Substitutions in a minibinder against a thermonuclease family protein

The starting design is a 73-residue minibinder that lays its first helix across a loop-rich surface of a thermonuclease family protein from Pseudomonadota. Its second and third helices add further contacts.

Target sequence, possibly one domain of the protein: MAASVHARVLEGDTVEMFELGNQLTRIRLAGIDAPEKSQPFGQRSRQELSSMVAQRHVTVAGSDKDRYGRLLGTVWLGVTDVNAEQIRKGLAWEYRYHGKPARPDYAILEAEARRQSVGLWSDRAMALA

Starting binder: DSLFESGMRSLNRLNRFASDAIAEGEPVNTGRLRKALNRKKKFLFKNIKDKKELKEIQEIVDEIKSRIEELEQ

Structure prediction before any mutation:
């Protein structure tokens, strides 16, 4: 599914996109888990996602919906995996369910962010908050 | 986001923290981990009524407890 230039970022892992014809689609960025708006780095994570997708042509890969009706997708800005960029910048954790990653390819990017102590990794106890 | 979604994400983050500590052999304050787990469990069990959701919560809570016990050995 292709996105329009009218994206509204809700959280660092959630966007709403308007397509031509005023169709609103809520997208959950697959494989990542951003801090909530009230948590440390929550606003920073949201702002960074907005800087990548607002008023830009992006494409969304994926057709599955989660239990809440959101499209689970990978957001692409050209050749840039926007989901991966949130991980690389320490603005989202790799999403895990019962300890198992949904996107194991993001684990390498997260390990690098952790090694560099960026964002969320400047205090590893942030996962406890 | 529903209370269940935010709660499960919070528990999954705690689960990954414990899992990473085991894999890396990194010393952690397990008392702090237990306190965080109990706080999250108490809040969710007080506020969520759906039996399927409570079962999912209990499953991940049990998994985190097992990882904490491993870290305490």
């Amino acid at each position: 599914m292709a996105a329009s230039v009218h994206a509204r970022v809700l959280e660092g892992d959630t966007v709403e996109m308007f397509e031509l014809g005023n169709q609103l689609t809520r997208i959950r960025l697959a494989g990542i888990d951003a801090p909530e708006k009230s948590q440390p780095f929550g606003q920073r994570s949201r702002q960074e996602l907005s800087s990548m997708v607002a008023q830009r042509h992006v494409t969304v890969a994926g057709s599955d919906k989660d239990r809440y009706g959101r499209l689970l997708g990978t957001v692409w800005l050209g050749v840039t995996d926007v989901n991966a960029e949130q991980i690389r910048k320490g603005l989202a954790w790799e999403y895990r369910y019962h300890g198992k990653p949904a996107r194991p390819d993001y684990a390498i990017l997260e390990a690098e962010a952790r090694r560099q102590s960026v964002g969320l990794w400047s205090d590893r106890a942030m996962a406890l908050a | 986001d529903s209370l269940f979604e935010s709660g499960m994400r919070s528990l999954n983050r705690l689960n990954r923290f414990a899992s990473d500590a085991i894999a890396e052999g990194e010393p952690v304050n397990t008392g702090r981990l237990r306190k965080a787990l109990n706080r999250k469990k108490k809040f969710l069990f007080k506020n969520i009524k759906d039996k399927k959701e409570l079962k999912e919560i209990q499953e991940i809570v049990d998994e985190i407890k097992s990882r904490i016990e491993e870290l305490e050995q």

All structures and binding effects here are computed and would need confirming by experiment. On helix 1, binder R9 and R13 pair with target D33, while binder D20 and E24 meet a basic patch of target R96, R114 and R124. Binder F17 and helix 2 rest against target L128, and helix 3 reaches target R67 and H98. Each variant is made from, and compared with, the best design so far, called the baseline.

1. The R16K/S19E/E53Q variant probably binds the target better. On helix 1, K16 keeps the arginine's salt bridge to target E110 and adds contact with target E94. Position 19, previously without a steady partner, now pairs with target R96 and lies against G99. Position 53 on helix 3 makes no lasting contact in either form. No single substitution can be credited, and all three enter the baseline.

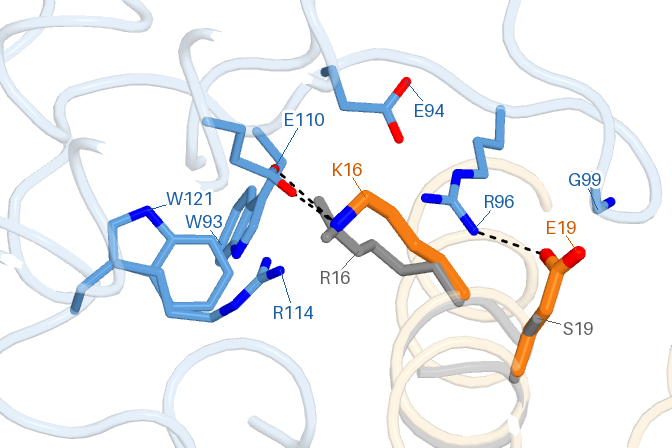
R16K/S19E near target E94, R96, G99 and E110, with old side chains gray, new ones orange and target residues blue. In every panel, a dashed line is a polar contact in that particular model; the text follows the consensus of the predictions, so the two can differ.

2. Once F17E is introduced, the design is predicted to become a far weaker binder. The F17 ring lies against target R124, A127 and L128, whereas the glutamate variant has no reliable placement on the target. A charge probably suits this largely nonpolar contact poorly, and F17 stays.

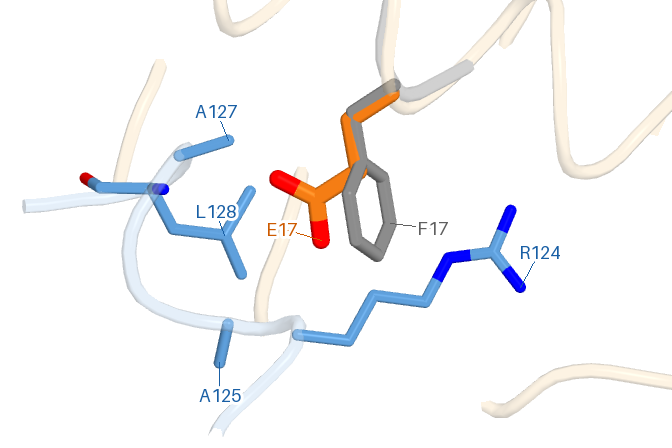
F17E laid onto the baseline pose, beside target R124, A127 and L128.

3. The binder with K16R is expected to underperform the baseline by a wide margin. Arginine keeps the salt bridge to target E110 and adds a hydrogen bond to the target's E94 backbone. Elsewhere, binder F4, F17 and L33 lose contact with target R67, R124 and L128 respectively, although binder A36 gains L128. Those losses may matter, but the local contacts do not explain the drop. K16 stays.

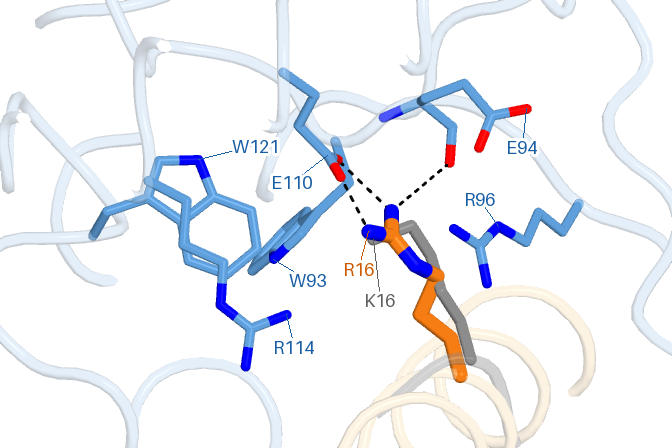
K16R among target E94, R96, E110 and R114.

4. L14V is thought to leave the binder better able to bind the target. On helix 1, leucine only grazes target A127 and L128, while valine settles against L128. Contact with A127 also passes from binder F17 to binder R13. The shorter side chain may let this nonpolar region fit more closely. V14 joins the baseline.

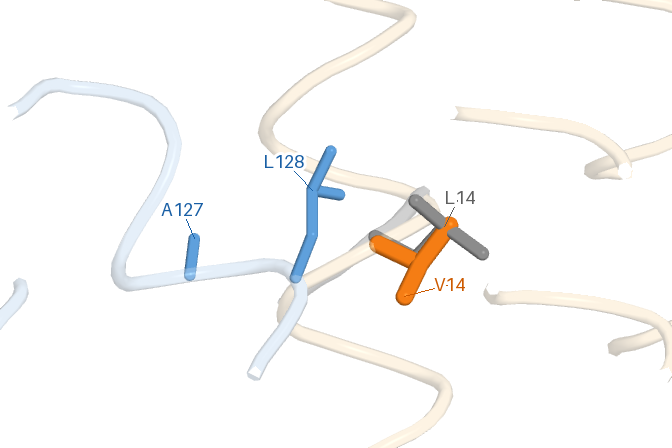
L14V beside target A127 and L128.

5. The predicted effect of S10G/R13M/R32W on binding is strongly detrimental. In the baseline, binder R13 pairs with target D33, lies against W93, and hydrogen-bonds to Q39 and the A34 backbone. Binder S10 skims target A129, and binder R32 touches target L128. The variant has no dependable pose and is dropped. Methionine cannot replace arginine's polar bonds and glycine may loosen helix 1, but the three effects cannot be separated.

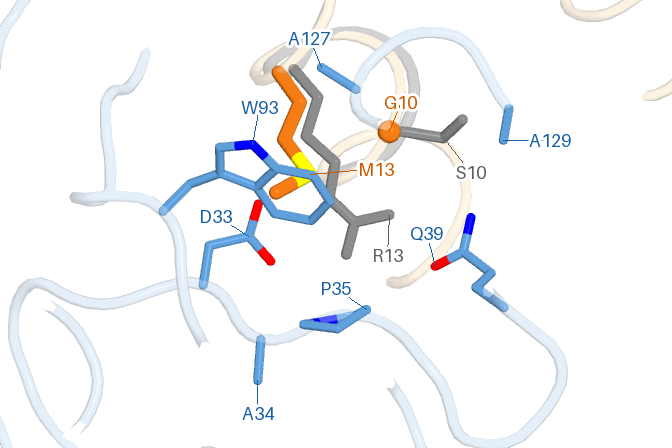
S10G/R13M laid onto the baseline pose, near target D33, Q39, W93 and A129.

6. The computed binding verdict on V14I/E19D/E24M is much worsened. D19 preserves the salt bridge to target R96, but I14 loses valine's contact with target L128. M24 rests against target R114, giving up glutamate's salt bridges to R114 and R124, though binder E26 picks up R114. Either loss could contribute, and the baseline stands.

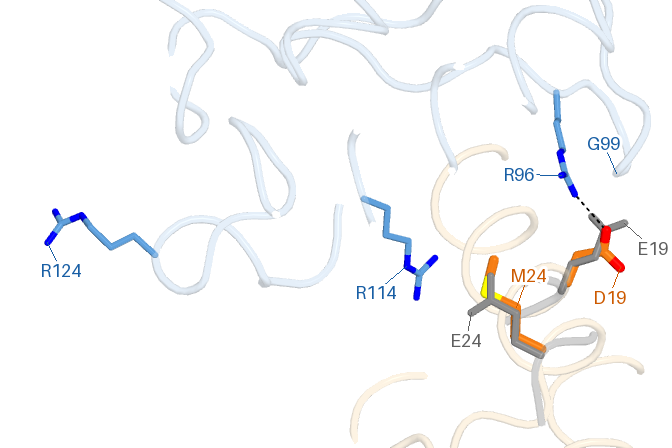
E19D/E24M near target R96, R114 and R124.

7. The E19S/E24A/E56V variant probably binds the target far worse. It removes three glutamates that pair with target R96, R114, R124 and R67. The binder adopts a different pose, with A24 against target Y68, V56 against target L128 and S19 just reaching target E36. The charge pairs may jointly set the binder's orientation, and all three glutamates are retained.

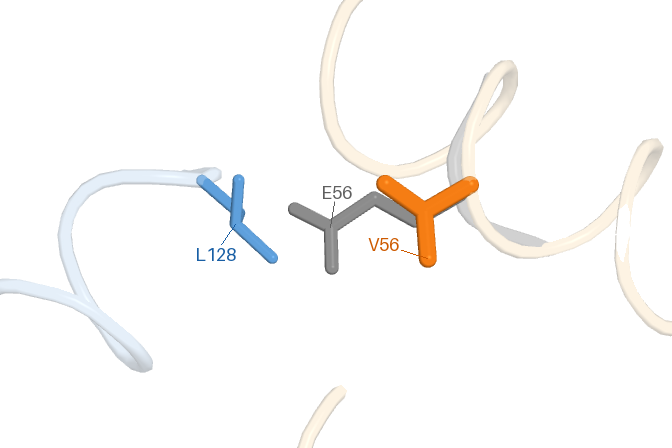
E56V beside target L128, with the baseline binder laid onto the new pose.

8. Once D20N is introduced, the design becomes a weaker binder in the prediction. The helix 1 aspartate forms a salt bridge with target R96, whereas asparagine only brushes target R96, E110 and R114. The two side chains are similar in size, so the charge is probably what counts. Binder K16 gains bonds to target E94, but binder F4 and N12 each lose a contact. D20 stays.

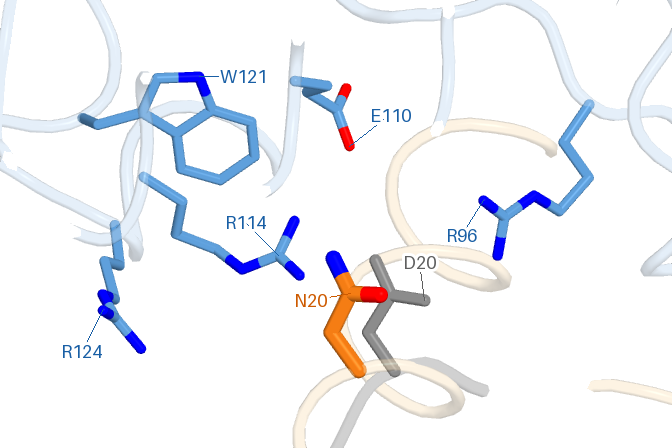
D20N near target R96, E110 and R114.

9. The binder with R13A is predicted to fall far short of the baseline. Alanine cannot supply the salt bridge to target D33 or the hydrogen bonds to target A34 and Q39, and it offers little surface to W93. No convincing pose emerges. This single substitution suggests that R13 anchors the interface, and the arginine is kept.

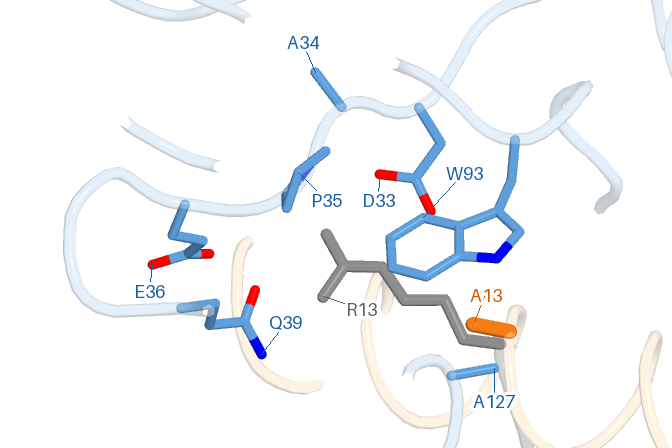
R13A laid onto the baseline pose, near target D33, A34, Q39 and W93.

10. R13L/A21T/E63S is thought to leave the binder much less able to bind the target. Leucine offers bulk but none of R13's polar bonds. In the baseline, binder A21 sits at the fringe of target R124, and E63 on helix 3 hydrogen-bonds to target H98. The variant cannot be placed with confidence and is discarded. Losing R13 may be enough to explain this, leaving the other two effects unknown.

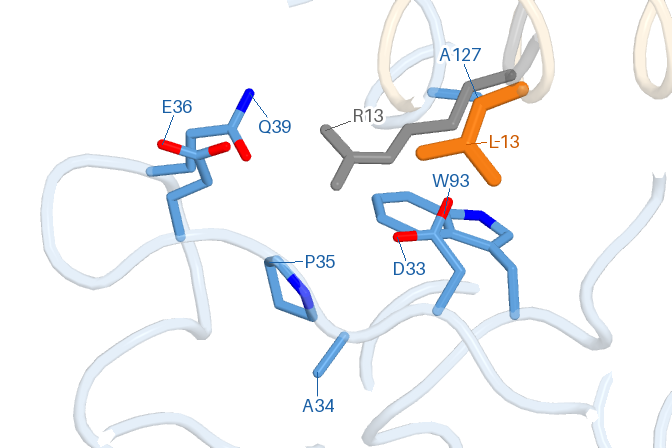
R13L laid onto the baseline pose, near target D33, Q39 and W93.

11. The modelled effect of F17W/E26Y/L33F on binding is very unfavorable. Binder F17 and L33 both rest on target L128, and the binder's loop residue E26 pairs with target R124. Larger aromatic side chains may crowd this region, and tyrosine removes a charge pair, but with no trustworthy pose the cause is uncertain. None is carried forward.

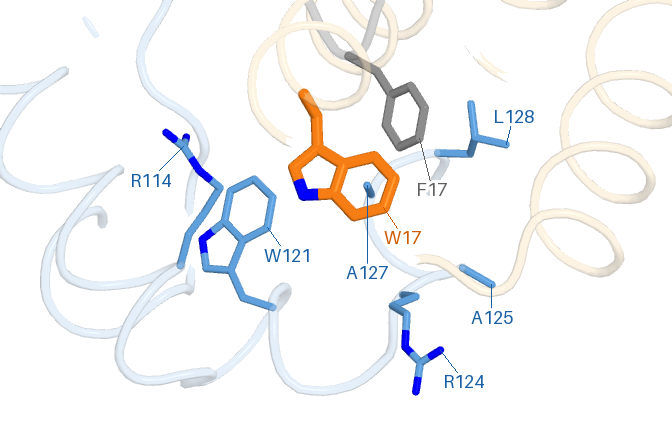
F17W among target W121, R124, A127 and L128.

12. For R32F, the predicted verdict is worse binding. Both side chains reach from helix 2 to target L128, so the ring brings no new partner. Binder F4 loses target R67, while binder K16 and E19 gain interactions with target E94 and R96. These mixed changes do not clearly explain the decline. R32 stays.

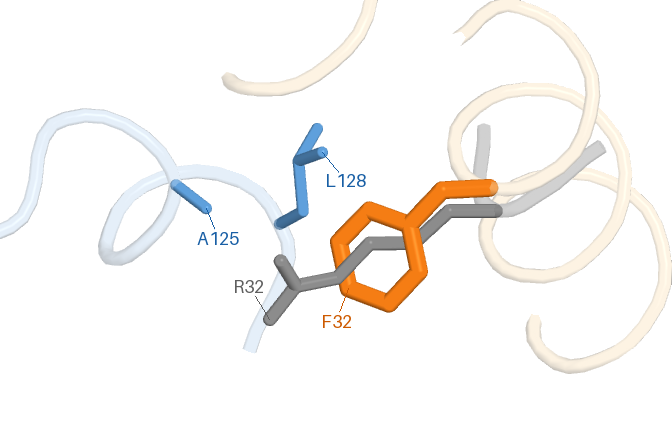
R32F beside target A125 and L128.

13. The E5D/R13H/E56D variant probably binds the target far worse. Binder E5 and E56 form salt bridges with target R70 and R67, which the shorter aspartates may struggle to reach. Histidine is shorter than arginine and mostly neutral, so it is likely a poor partner for target D33. The variant's placement is unresolved, no one substitution can be blamed, and the baseline is unchanged.

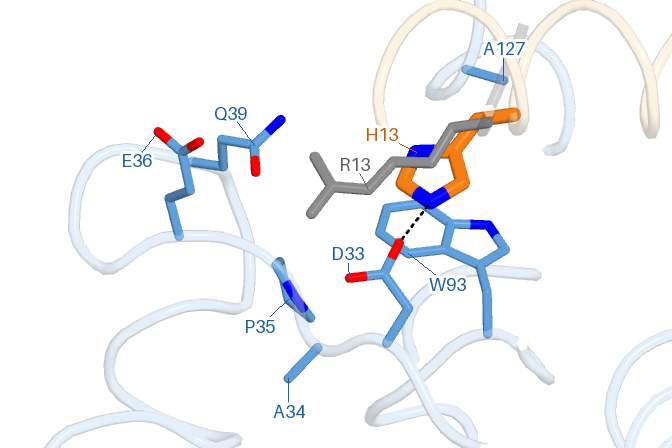
R13H near target D33, A34, Q39 and W93.

14. Once E56K is introduced, the design is expected to be a far weaker binder. On helix 3, E56 pairs with target R67 and hydrogen-bonds to target Y97. Lysine would put a positive charge beside that arginine, which may explain why no reliable pose is found. E56 stays.

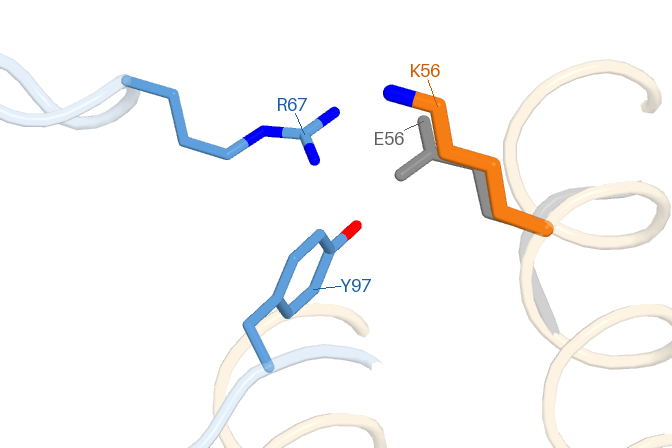
E56K laid onto the baseline pose, beside target R67 and Y97.

15. The binder with E19Q is predicted to outbind the baseline by a wide margin. Glutamine exchanges the salt bridge to target R96 for a hydrogen bond, and also lies against target G99 and bonds to its backbone. Unlike a carboxylate, an amide can both donate and accept hydrogen bonds, which may suit this loop. Elsewhere, binder R9 gains a salt bridge to target E36, and binder R13 loses target A127. Q19 joins the baseline.

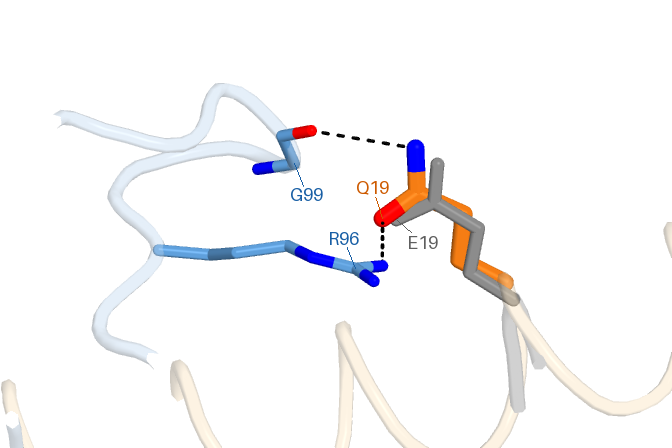
E19Q beside target R96 and G99.

16. D20P is thought to leave the binder far less able to bind the target. The salt bridge to target R96 disappears, and proline hardly reaches target R114. The pose shifts, with binder E5 moving from target R70 to R67 and binder R9 losing target D13. Besides removing the charge, proline probably distorts helix 1. D20 is retained.

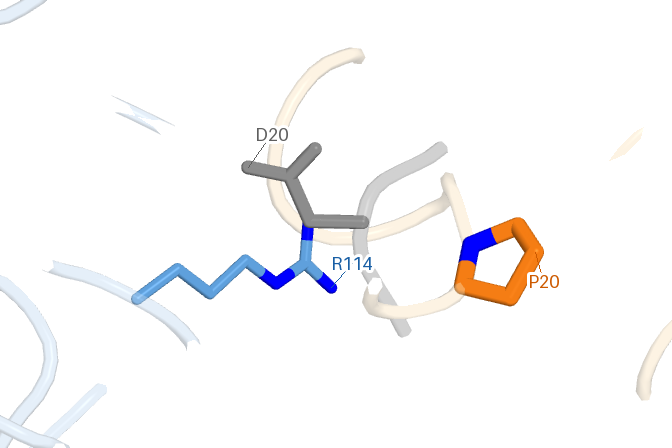
D20P near target R114, with the baseline binder laid onto the new pose.

17. The computed effect of L33I on binding is roughly neutral. Leucine on helix 2 sits against target L128, while isoleucine makes only glancing contact. New contacts from binder A36 to L128 and binder F17 to target A127 may offset this and the loss of polar bonds elsewhere. The baseline keeps L33.

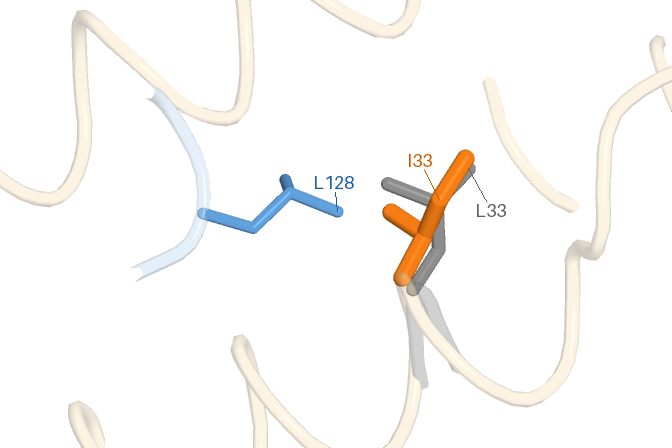
L33I beside target L128.

18. For K16R, now in a baseline carrying V14 and Q19, the predicted binding verdict is about steady. Arginine again keeps the salt bridge to target E110 and bonds to the E94 backbone, and here it also touches target W93. The contact losses of variant 3 do not recur, suggesting that this substitution's effect depends on the surrounding sequence. K16 stays.

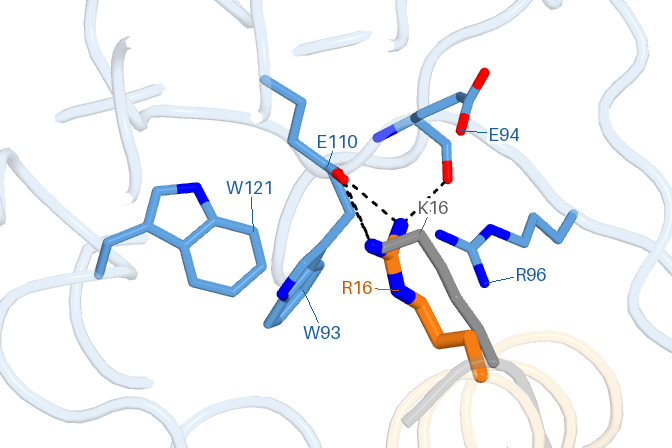
K16R among target W93, E94, R96 and E110.

The best design is variant 15, which carries L14V/R16K/S19Q/E53Q relative to the start and is predicted to bind far better than the starting design.

Final binder: DSLFESGMRSLNRVNKFAQDAIAEGEPVNTGRLRKALNRKKKFLFKNIKDKKQLKEIQEIVDEIKSRIEELEQ

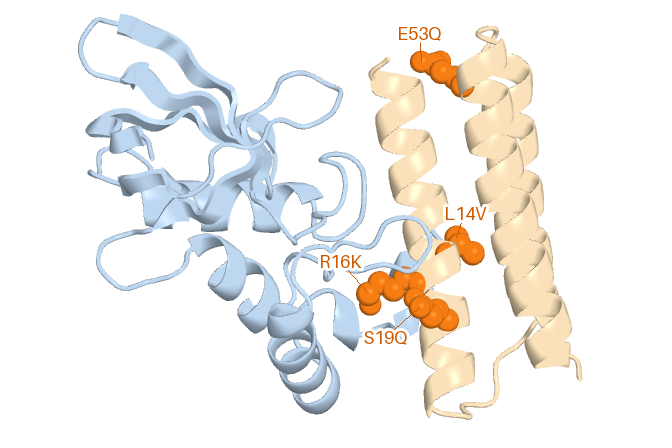
The final complex, with the target pale blue, the binder pale orange and the side chains that differ from the start as orange spheres.

The predictions favor a binder whose first helix carries most of the interface. They favor arginine at binder position 13, engaging target D33, A34, Q39 and W93, with the untested binder R9 pairing with nearby acids. Acidic side chains are preferred opposite the target's arginines: binder D20 for R96 and E56 for R67, with less direct support for E5, E24 and E26. At binder position 19, glutamine does much better than glutamate against target R96 and G99. Lysine at binder position 16 supplies a partner for target E110, and arginine matches it in only one of two backgrounds.

Around target L128, the predictions favor nonpolar binder side chains: valine at 14, phenylalanine at 17, and leucine or isoleucine at 33, although arginine does better than phenylalanine at 32. They argue against replacing binder R13, putting an acid at 17, neutralizing D20, reversing the charge at 56, or placing proline at 20 within helix 1.